# Swaps in an antibody Fv against a HicB-like antitoxin domain

The surface this antibody covers is mostly helical. It combines a nonpolar patch, a loop asparagine and a run of acidic side chains. It belongs to a HicB-like antitoxin domain-containing protein from the Parcubacteria group.

Target sequence: MAIQKHTKTNVLNLTLTVQVFKEGKYFVSYNPELKVASCGKNIDEAKEKLKEAISGFLKSAKAMNTLDEIMEEAGFSYKKHQWFTPDLLVMDRLSLAF

Starting Fv: VH: EVQLVQSGAEVKKPGSSVKVSCKASGGSFSKYVISWVRQAPGQGLEWMGGIGTGGGTINYAQKFQGRVTITADESTSTAYMELSSLRSEDTAVYYCARKPYLDPENPYYSWGQGTLVTVSS VL: NFMLTQPHSVSESPGKTVTISCTRSSGRIRSKSLYWYQQRPGSAPTTVIYRGDKRPSGVPDRFSGSIDSSSNSASLTISGLKTEDEADYYCQSTDARSLTLVFGGGTKLTVL

Structure prediction before any mutation:
Amino acid sequence: MAIQKHTKTNVLNLTLTVQVFKEGKYFVSYNPELKVASCGKNIDEAKEKLKEAISGFLKSAKAMNTLDEIMEEAGFSYKKHQWFTPDLLVMDRLSLAF
Amino acid sequence: EVQLVQSGAEVKKPGSSVKVSCKASGGSFSKYVISWVRQAPGQGLEWMGGIGTGGGTINYAQKFQGRVTITADESTSTAYMELSSLRSEDTAVYYCARKPYLDPENPYYSWGQGTLVTVSS
Amino acid sequence: NFMLTQPHSVSESPGKTVTISCTRSSGRIRSKSLYWYQQRPGSAPTTVIYRGDKRPSGVPDRFSGSIDSSSNSASLTISGLKTEDEADYYCQSTDARSLTLVFGGGTKLTVL
Repeated sequence: MAIQKHTKTNVLNLTLTVQVFKEGKYFVSYNPELKVASCGKNIDEAKEKLKEAISGFLKSAKAMNTLDEIMEEAGFSYKKHQWFTPDLLVMDRLSLAF
Repeated sequence: EVQLVQSGAEVKKPGSSVKVSCKASGGSFSKYVISWVRQAPGQGLEWMGGIGTGGGTINYAQKFQGRVTITADESTSTAYMELSSLRSEDTAVYYCARKPYLDPENPYYSWGQGTLVTVSS
Repeated sequence: NFMLTQPHSVSESPGKTVTISCTRSSGRIRSKSLYWYQQRPGSAPTTVIYRGDKRPSGVPDRFSGSIDSSSNSASLTISGLKTEDEADYYCQSTDARSLTLVFGGGTKLTVL
């Protein structure tokens, strides 16, 4: 059986955190791992616009040979030719008086 | 290897705009990064901004944000840089540089010949 | 953003070896996004090293690049100096967060 070398596809299959906040009349979406933000007039649009913004950012990072750097700095690990998101152990809110 | 040919030298007055073109010739494929870099007389290289094809982003140096517009026309293999509200300190040679995504032979920047833009009253 | 610092000038005799440094001010220096350009007087820059240590076709093997993680710097080394090597040399990297290119200030190499 022959193993054929192929041109690597540029498709990344990532699972990413989405946070959405209401700010005035708009909804702001945020991905904390990559520190990318977007917005929309409703929650669904804000999430879709965030997905588009992350995709554009990662495509540019790959084109400029900085993808590995940004993923490592965001805490992703690279194993078996795949990027793995950091483990999200807790999502919580703290009350602080000062 | 790709050859990048830029438009000719220009003399401009303060407050006007300039648009420099950068045309690629030779075989190249669909995805590349175009960067615009300038060099004032006796000075070093200063990045202005760039554009990635195929769904990438346009990015500008903060110093030029609001004054520079970078576009690309893939049908003519030509990129453009327009700088507005010109000042005398914008006098420089403007270079385009292009790097392909996937070219095992040439995975590095090729440079245009430069375009001198002189801004004087 | 970070800065890339190069010496302003270096000089050396023909046949000797020179090393030009490029130190990154913050964040780790990364070979995959590191380039060296040569610019002869009156000419456009040309790439002499890409991805930290690789040479384009046509660049003599007396040009070499390296990364030193402990000093957070890159080096361009030119052995067997020739008078035609007299030029300005720039290192360049990419700020991964902002997707912006950062150039060093440049080094004038004089071959005496």

All structures and effects on binding described here are computed, not measured. Numbering runs sequentially along each chain. Binder residues carry the prefix VH or VL, and unprefixed residues belong to the target. Each mutant is made from and compared with the baseline, the best design so far.

## VH G55L

VH G55L gives a better predicted binder. The glycine in CDR-H2 only grazes G56 and K59, while leucine brushes K59, S60 and A63. VH V33 gains packing against M64, but VL L101 loses it, and VH T57 loses its backbone hydrogen bond to S60. These mixed changes offer no clear explanation. The mutant becomes the baseline.

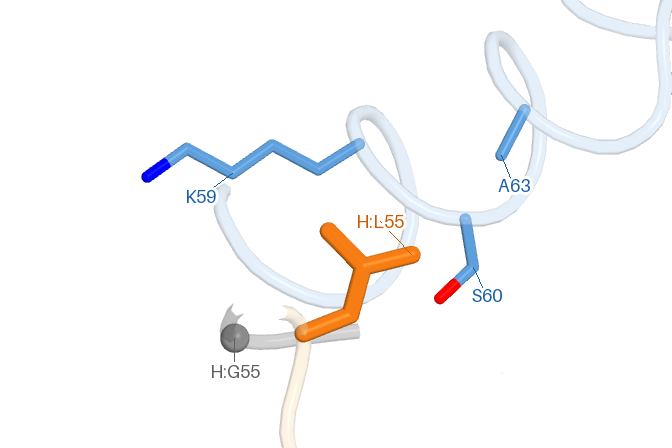
VH G55L is shown with the old residue in gray, the new one in orange, and target K59, S60 and A63 in blue. Only one of the repeated predictions is pictured each time, with dashes for its possible hydrogen bonds; the description keeps to bonds found in a majority of the models.

## VH P107D

VH P107D brings a predicted gain. Proline in CDR-H3 makes no lasting target contact, whereas aspartate hydrogen-bonds to N65. VL R51 also bonds to N65, and VL L101 returns to M64. A carboxylate is a good acceptor for an asparagine amide, which may explain the benefit. The swap is kept.

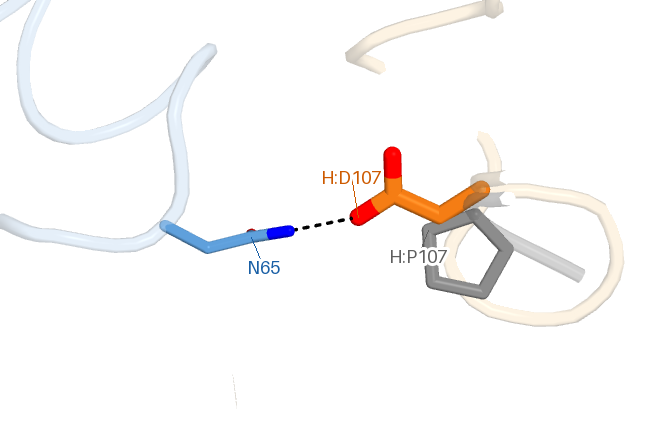
VH P107D is shown beside target N65.

## VL R97D

VL R97D ranks far lower. Arginine in CDR-L3 hydrogen-bonds to the L34 backbone and forms a salt bridge with E73. Aspartate loses both and puts a negative charge near E73, probably turning attraction into repulsion. A new bridge from VL R30 to E73 does not make up for it.

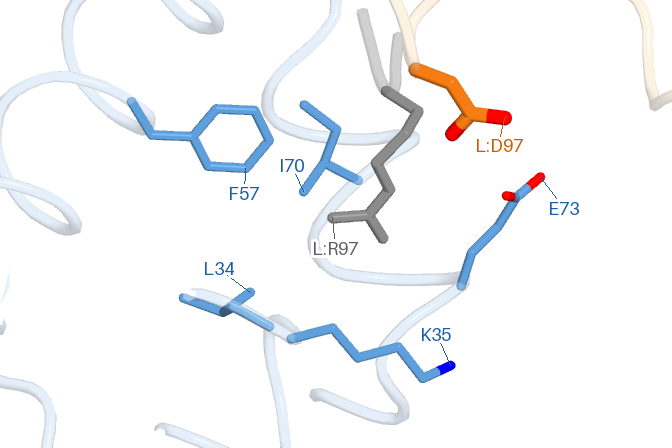
VL R97D is shown with target L34, K35, F57, I70 and E73.

## VL A96G

VL A96G underperforms in silico. The CDR-L3 alanine nestles against T66, E69 and I70, which glycine only skims. Removing the methyl group likely leaves a gap and may also loosen the loop.

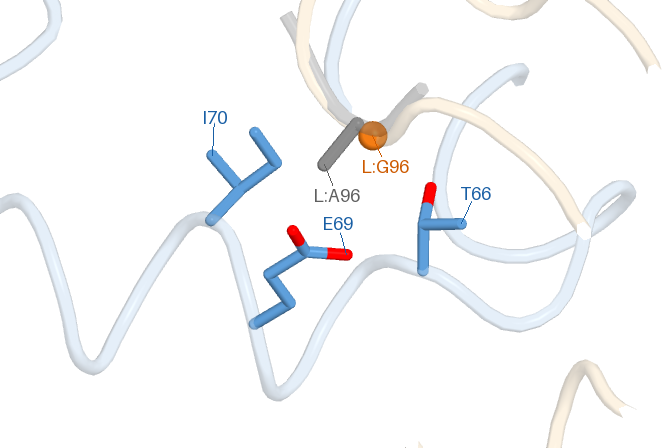
VL A96G is shown against target T66, E69 and I70.

## VL T94V

VL T94V leaves the ranking about the same. Valine resembles threonine in shape and rests against the same residues, M64 and T66, so the hydroxyl seems dispensable. VH V33 and VL L101 lose their packing with M64 at no evident net cost. The baseline keeps threonine.

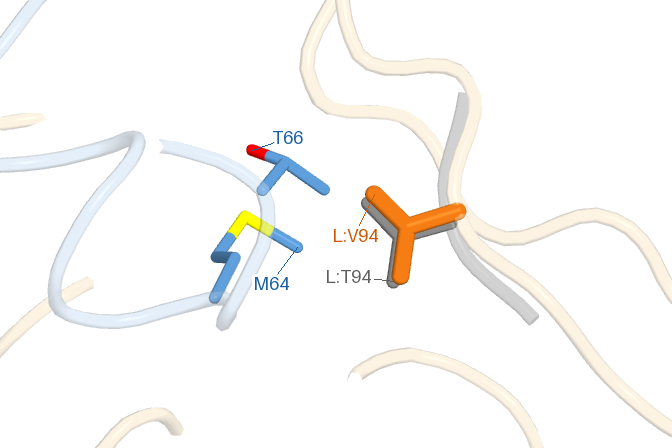
VL T94V is shown with target M64 and T66.

## VL S33L

VL S33L is a much poorer predicted binder. Serine in CDR-L1 lightly touches M64, N65 and T66. Leucine presses against N65 and T66, but VL Y35 loses its hydrogen bond to N65, and VL T94 and VL L101 lose their packing with M64. Although new contacts form elsewhere, the extra bulk appears to disturb the surrounding fit.

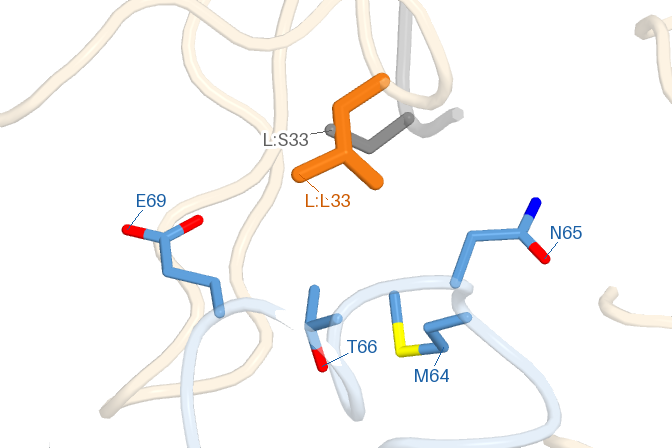
VL S33L is shown near target M64, N65, T66 and E69.

## VH D107L

VH D107L ranks worse. Leucine lies against N65, but its side chain cannot hydrogen-bond as aspartate does. Packing shifts elsewhere, and both the VL Y35 bond to N65 and the VL R24 salt bridge to E69 disappear. Nonpolar contact seems a poor exchange for these polar links.

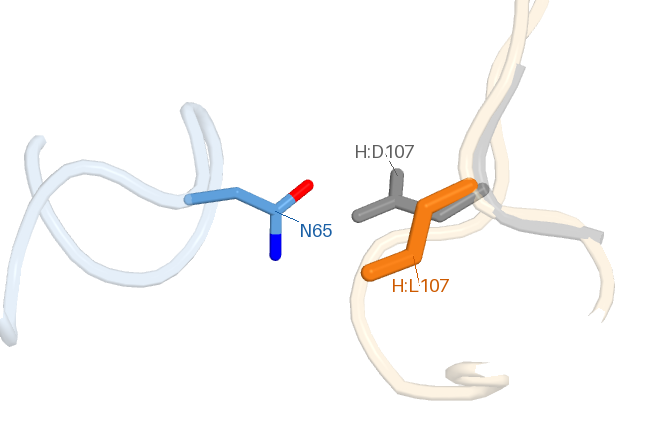
VH D107L is shown at target N65, with the old binder laid onto the new pose.

## VH K99N

VH K99N produces a large predicted loss. Lysine in CDR-H3 donates a hydrogen bond to the A63 backbone. Asparagine is also a donor but is probably too short, as it holds no stable target contact. VH V33 also loses its packing against M64.

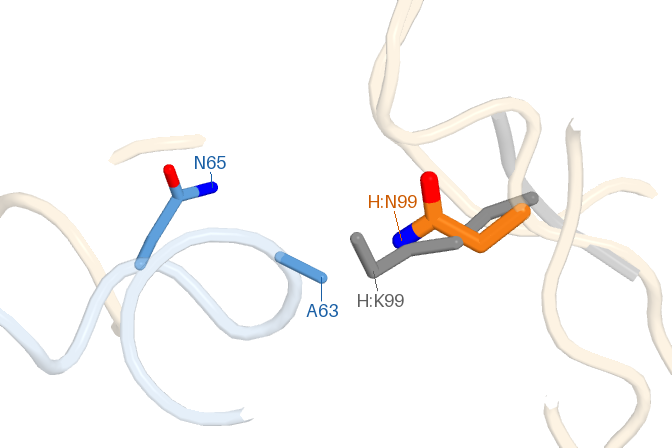
VH K99N is shown with target A63 and N65.

## VL K32T

With VL K32T, the design ranks lower. The CDR-L1 lysine forms a salt bridge with D68, while threonine instead hydrogen-bonds to the N65 backbone. Beside this acidic stretch, a neutral bond appears to be worth less than a charge pair.

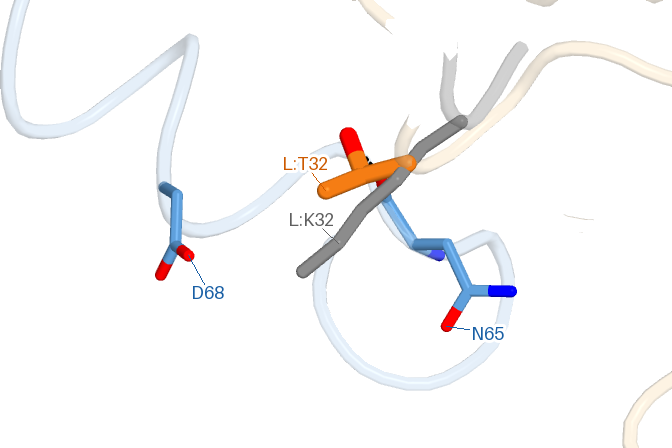
VL K32T is shown beside target N65 and D68.

## VH D107N

VH D107N is a poorer predicted binder. Asparagine preserves aspartate's approximate shape and its hydrogen bond to N65, but VL R51 stops bonding to that residue. The negative charge therefore seems to matter, perhaps by strengthening the bond or positioning the arginine.

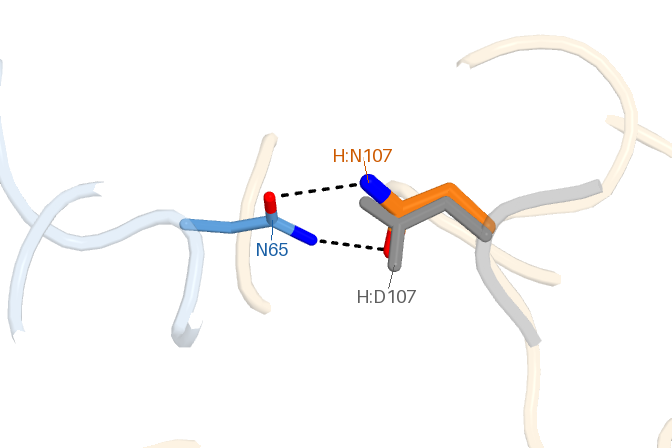
VH D107N is shown next to target N65.

## VH D107E

VH D107E underperforms the baseline in silico. Glutamate retains the charge and the hydrogen bond, and adds packing against N65. VH K99 and VL S33 also gain contacts with N65, while VL R51 loses its bond. Charge alone is apparently insufficient, and the extra methylene may place the carboxylate less well.

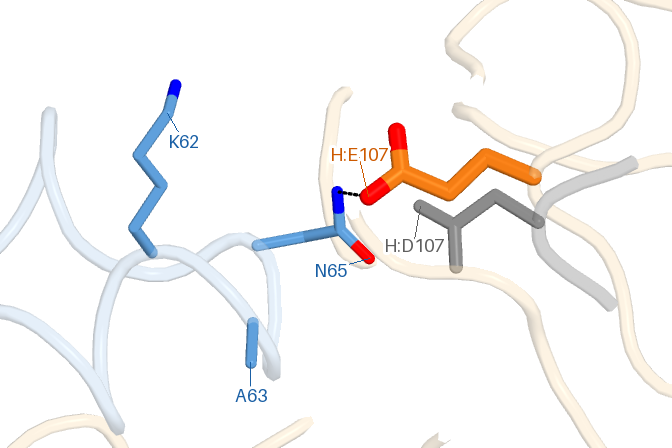
VH D107E is shown with target K62, A63 and N65.

## VH D107Y

VH D107Y ranks far worse. Tyrosine leans on N65 without aspartate's hydrogen bond, and the VL R51 bond is lost again. A bulky ring seems especially ill suited to this polar site, so aspartate stays.

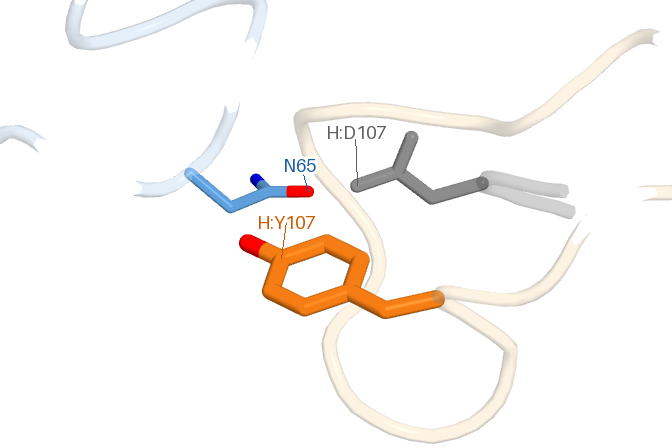
VH D107Y is shown alongside target N65.

## VL L99P

A predicted loss follows VL L99P. Leucine in CDR-L3 spans F57, S60, A61 and M64, while proline retains only M64. VL R97 picks up contacts with F57 and the K35 backbone, and VH V33 loses M64. Thinner coverage of the nonpolar helix face is the likely cost.

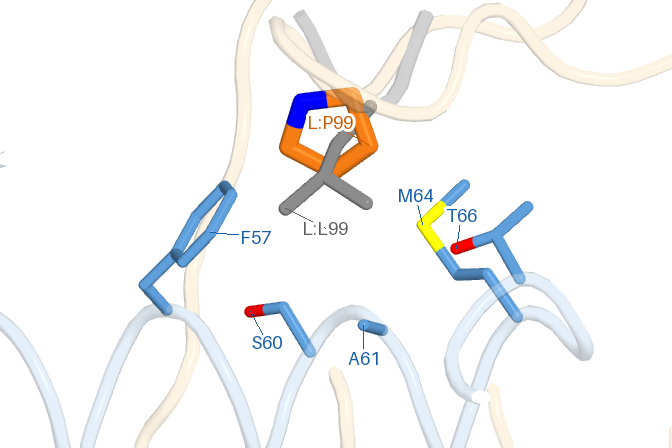
VL L99P is shown against target F57, S60, A61, M64 and T66.

## VH K99I

VH K99I ranks lower. Isoleucine merely brushes N65 and cannot replace lysine's bond to the A63 backbone, and VH V33 again loses M64. Together with the asparagine mutant, this suggests that the position needs both reach and a hydrogen-bond donor.

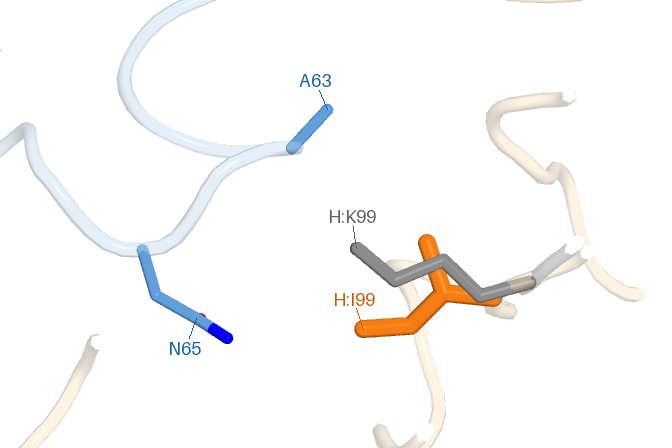
VH K99I is shown near target A63 and N65.

## VH G52I

VH G52I outperforms the baseline in silico. Glycine in CDR-H2 has no persistent target contact, whereas isoleucine settles against S60, A63 and M64. It plausibly fills unused space over the helix, outweighing the lost packing between VL L101 and M64. This mutant becomes the baseline.

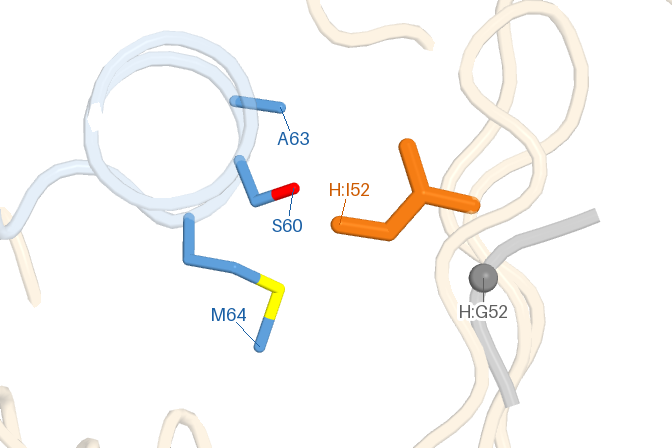
VH G52I is shown with target S60, A63 and M64.

## VL Y35H

VL Y35H ranks about level with the baseline. Tyrosine hydrogen-bonds to N65, which histidine scarcely reaches. VL R51 also loses its bond to N65, while VH K99 gains one. Some bonds around N65 thus appear expendable, so losing the VL R51 bond may not by itself explain the VH D107 mutants. The baseline keeps tyrosine.

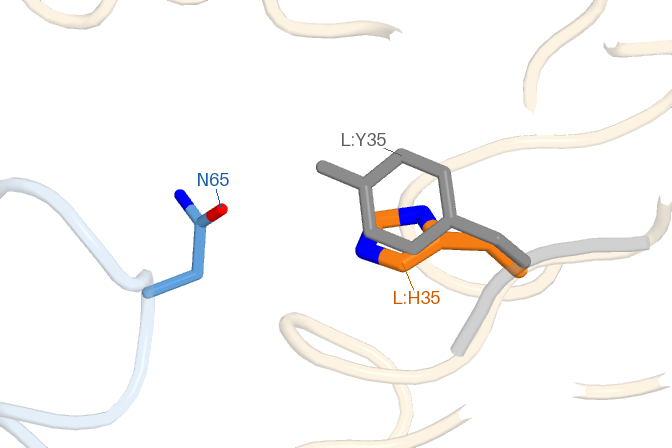
VL Y35H is shown beside target N65.

## VH G52I, G55L and P107D together

The best design carries VH G52I, VH G55L and VH P107D, with VL unchanged. It ranks far higher than the start, and its interface is predicted with moderate confidence.

Final Fv: VH: EVQLVQSGAEVKKPGSSVKVSCKASGGSFSKYVISWVRQAPGQGLEWMGGIITGLGTINYAQKFQGRVTITADESTSTAYMELSSLRSEDTAVYYCARKPYLDPENDYYSWGQGTLVTVSS VL: NFMLTQPHSVSESPGKTVTISCTRSSGRIRSKSLYWYQQRPGSAPTTVIYRGDKRPSGVPDRFSGSIDSSSNSASLTISGLKTEDEADYYCQSTDARSLTLVFGGGTKLTVL

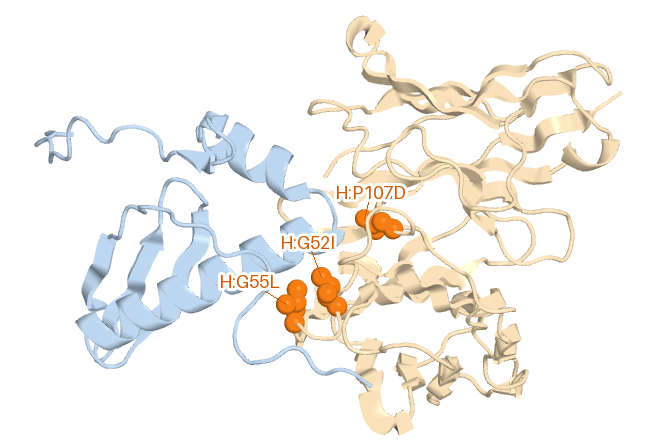
The final complex is shown with the target in pale blue, the binder in pale orange, and side chains that differ from the start as orange spheres.

## What this target wants from a binder

Over the helix from F57 to M64, the predictions favor aliphatic side chains: VL L99, VH I52 and VH L55, which rests on K59 in the final model. Nearby, they prefer alanine to glycine at VL 96 and accept threonine or valine at VL 94.

Around A63 and N65, they favor well-placed polar groups, with VH K99 reaching the A63 backbone and VH D107 bonding to N65. Histidine is tolerated at VL 35. Along the acidic helix, they favor positive charge: VL K32 faces D68, and VL R97 bonds to the L34 backbone near E73. VL R24, VL R28 and VL R30 also pair with glutamates there, though no swap tests them.

The predictions disfavor negative charge at VL 97, leucine's bulk at VL 33, proline at VL 99, and every tested replacement for VL K32, VH K99 or VH D107.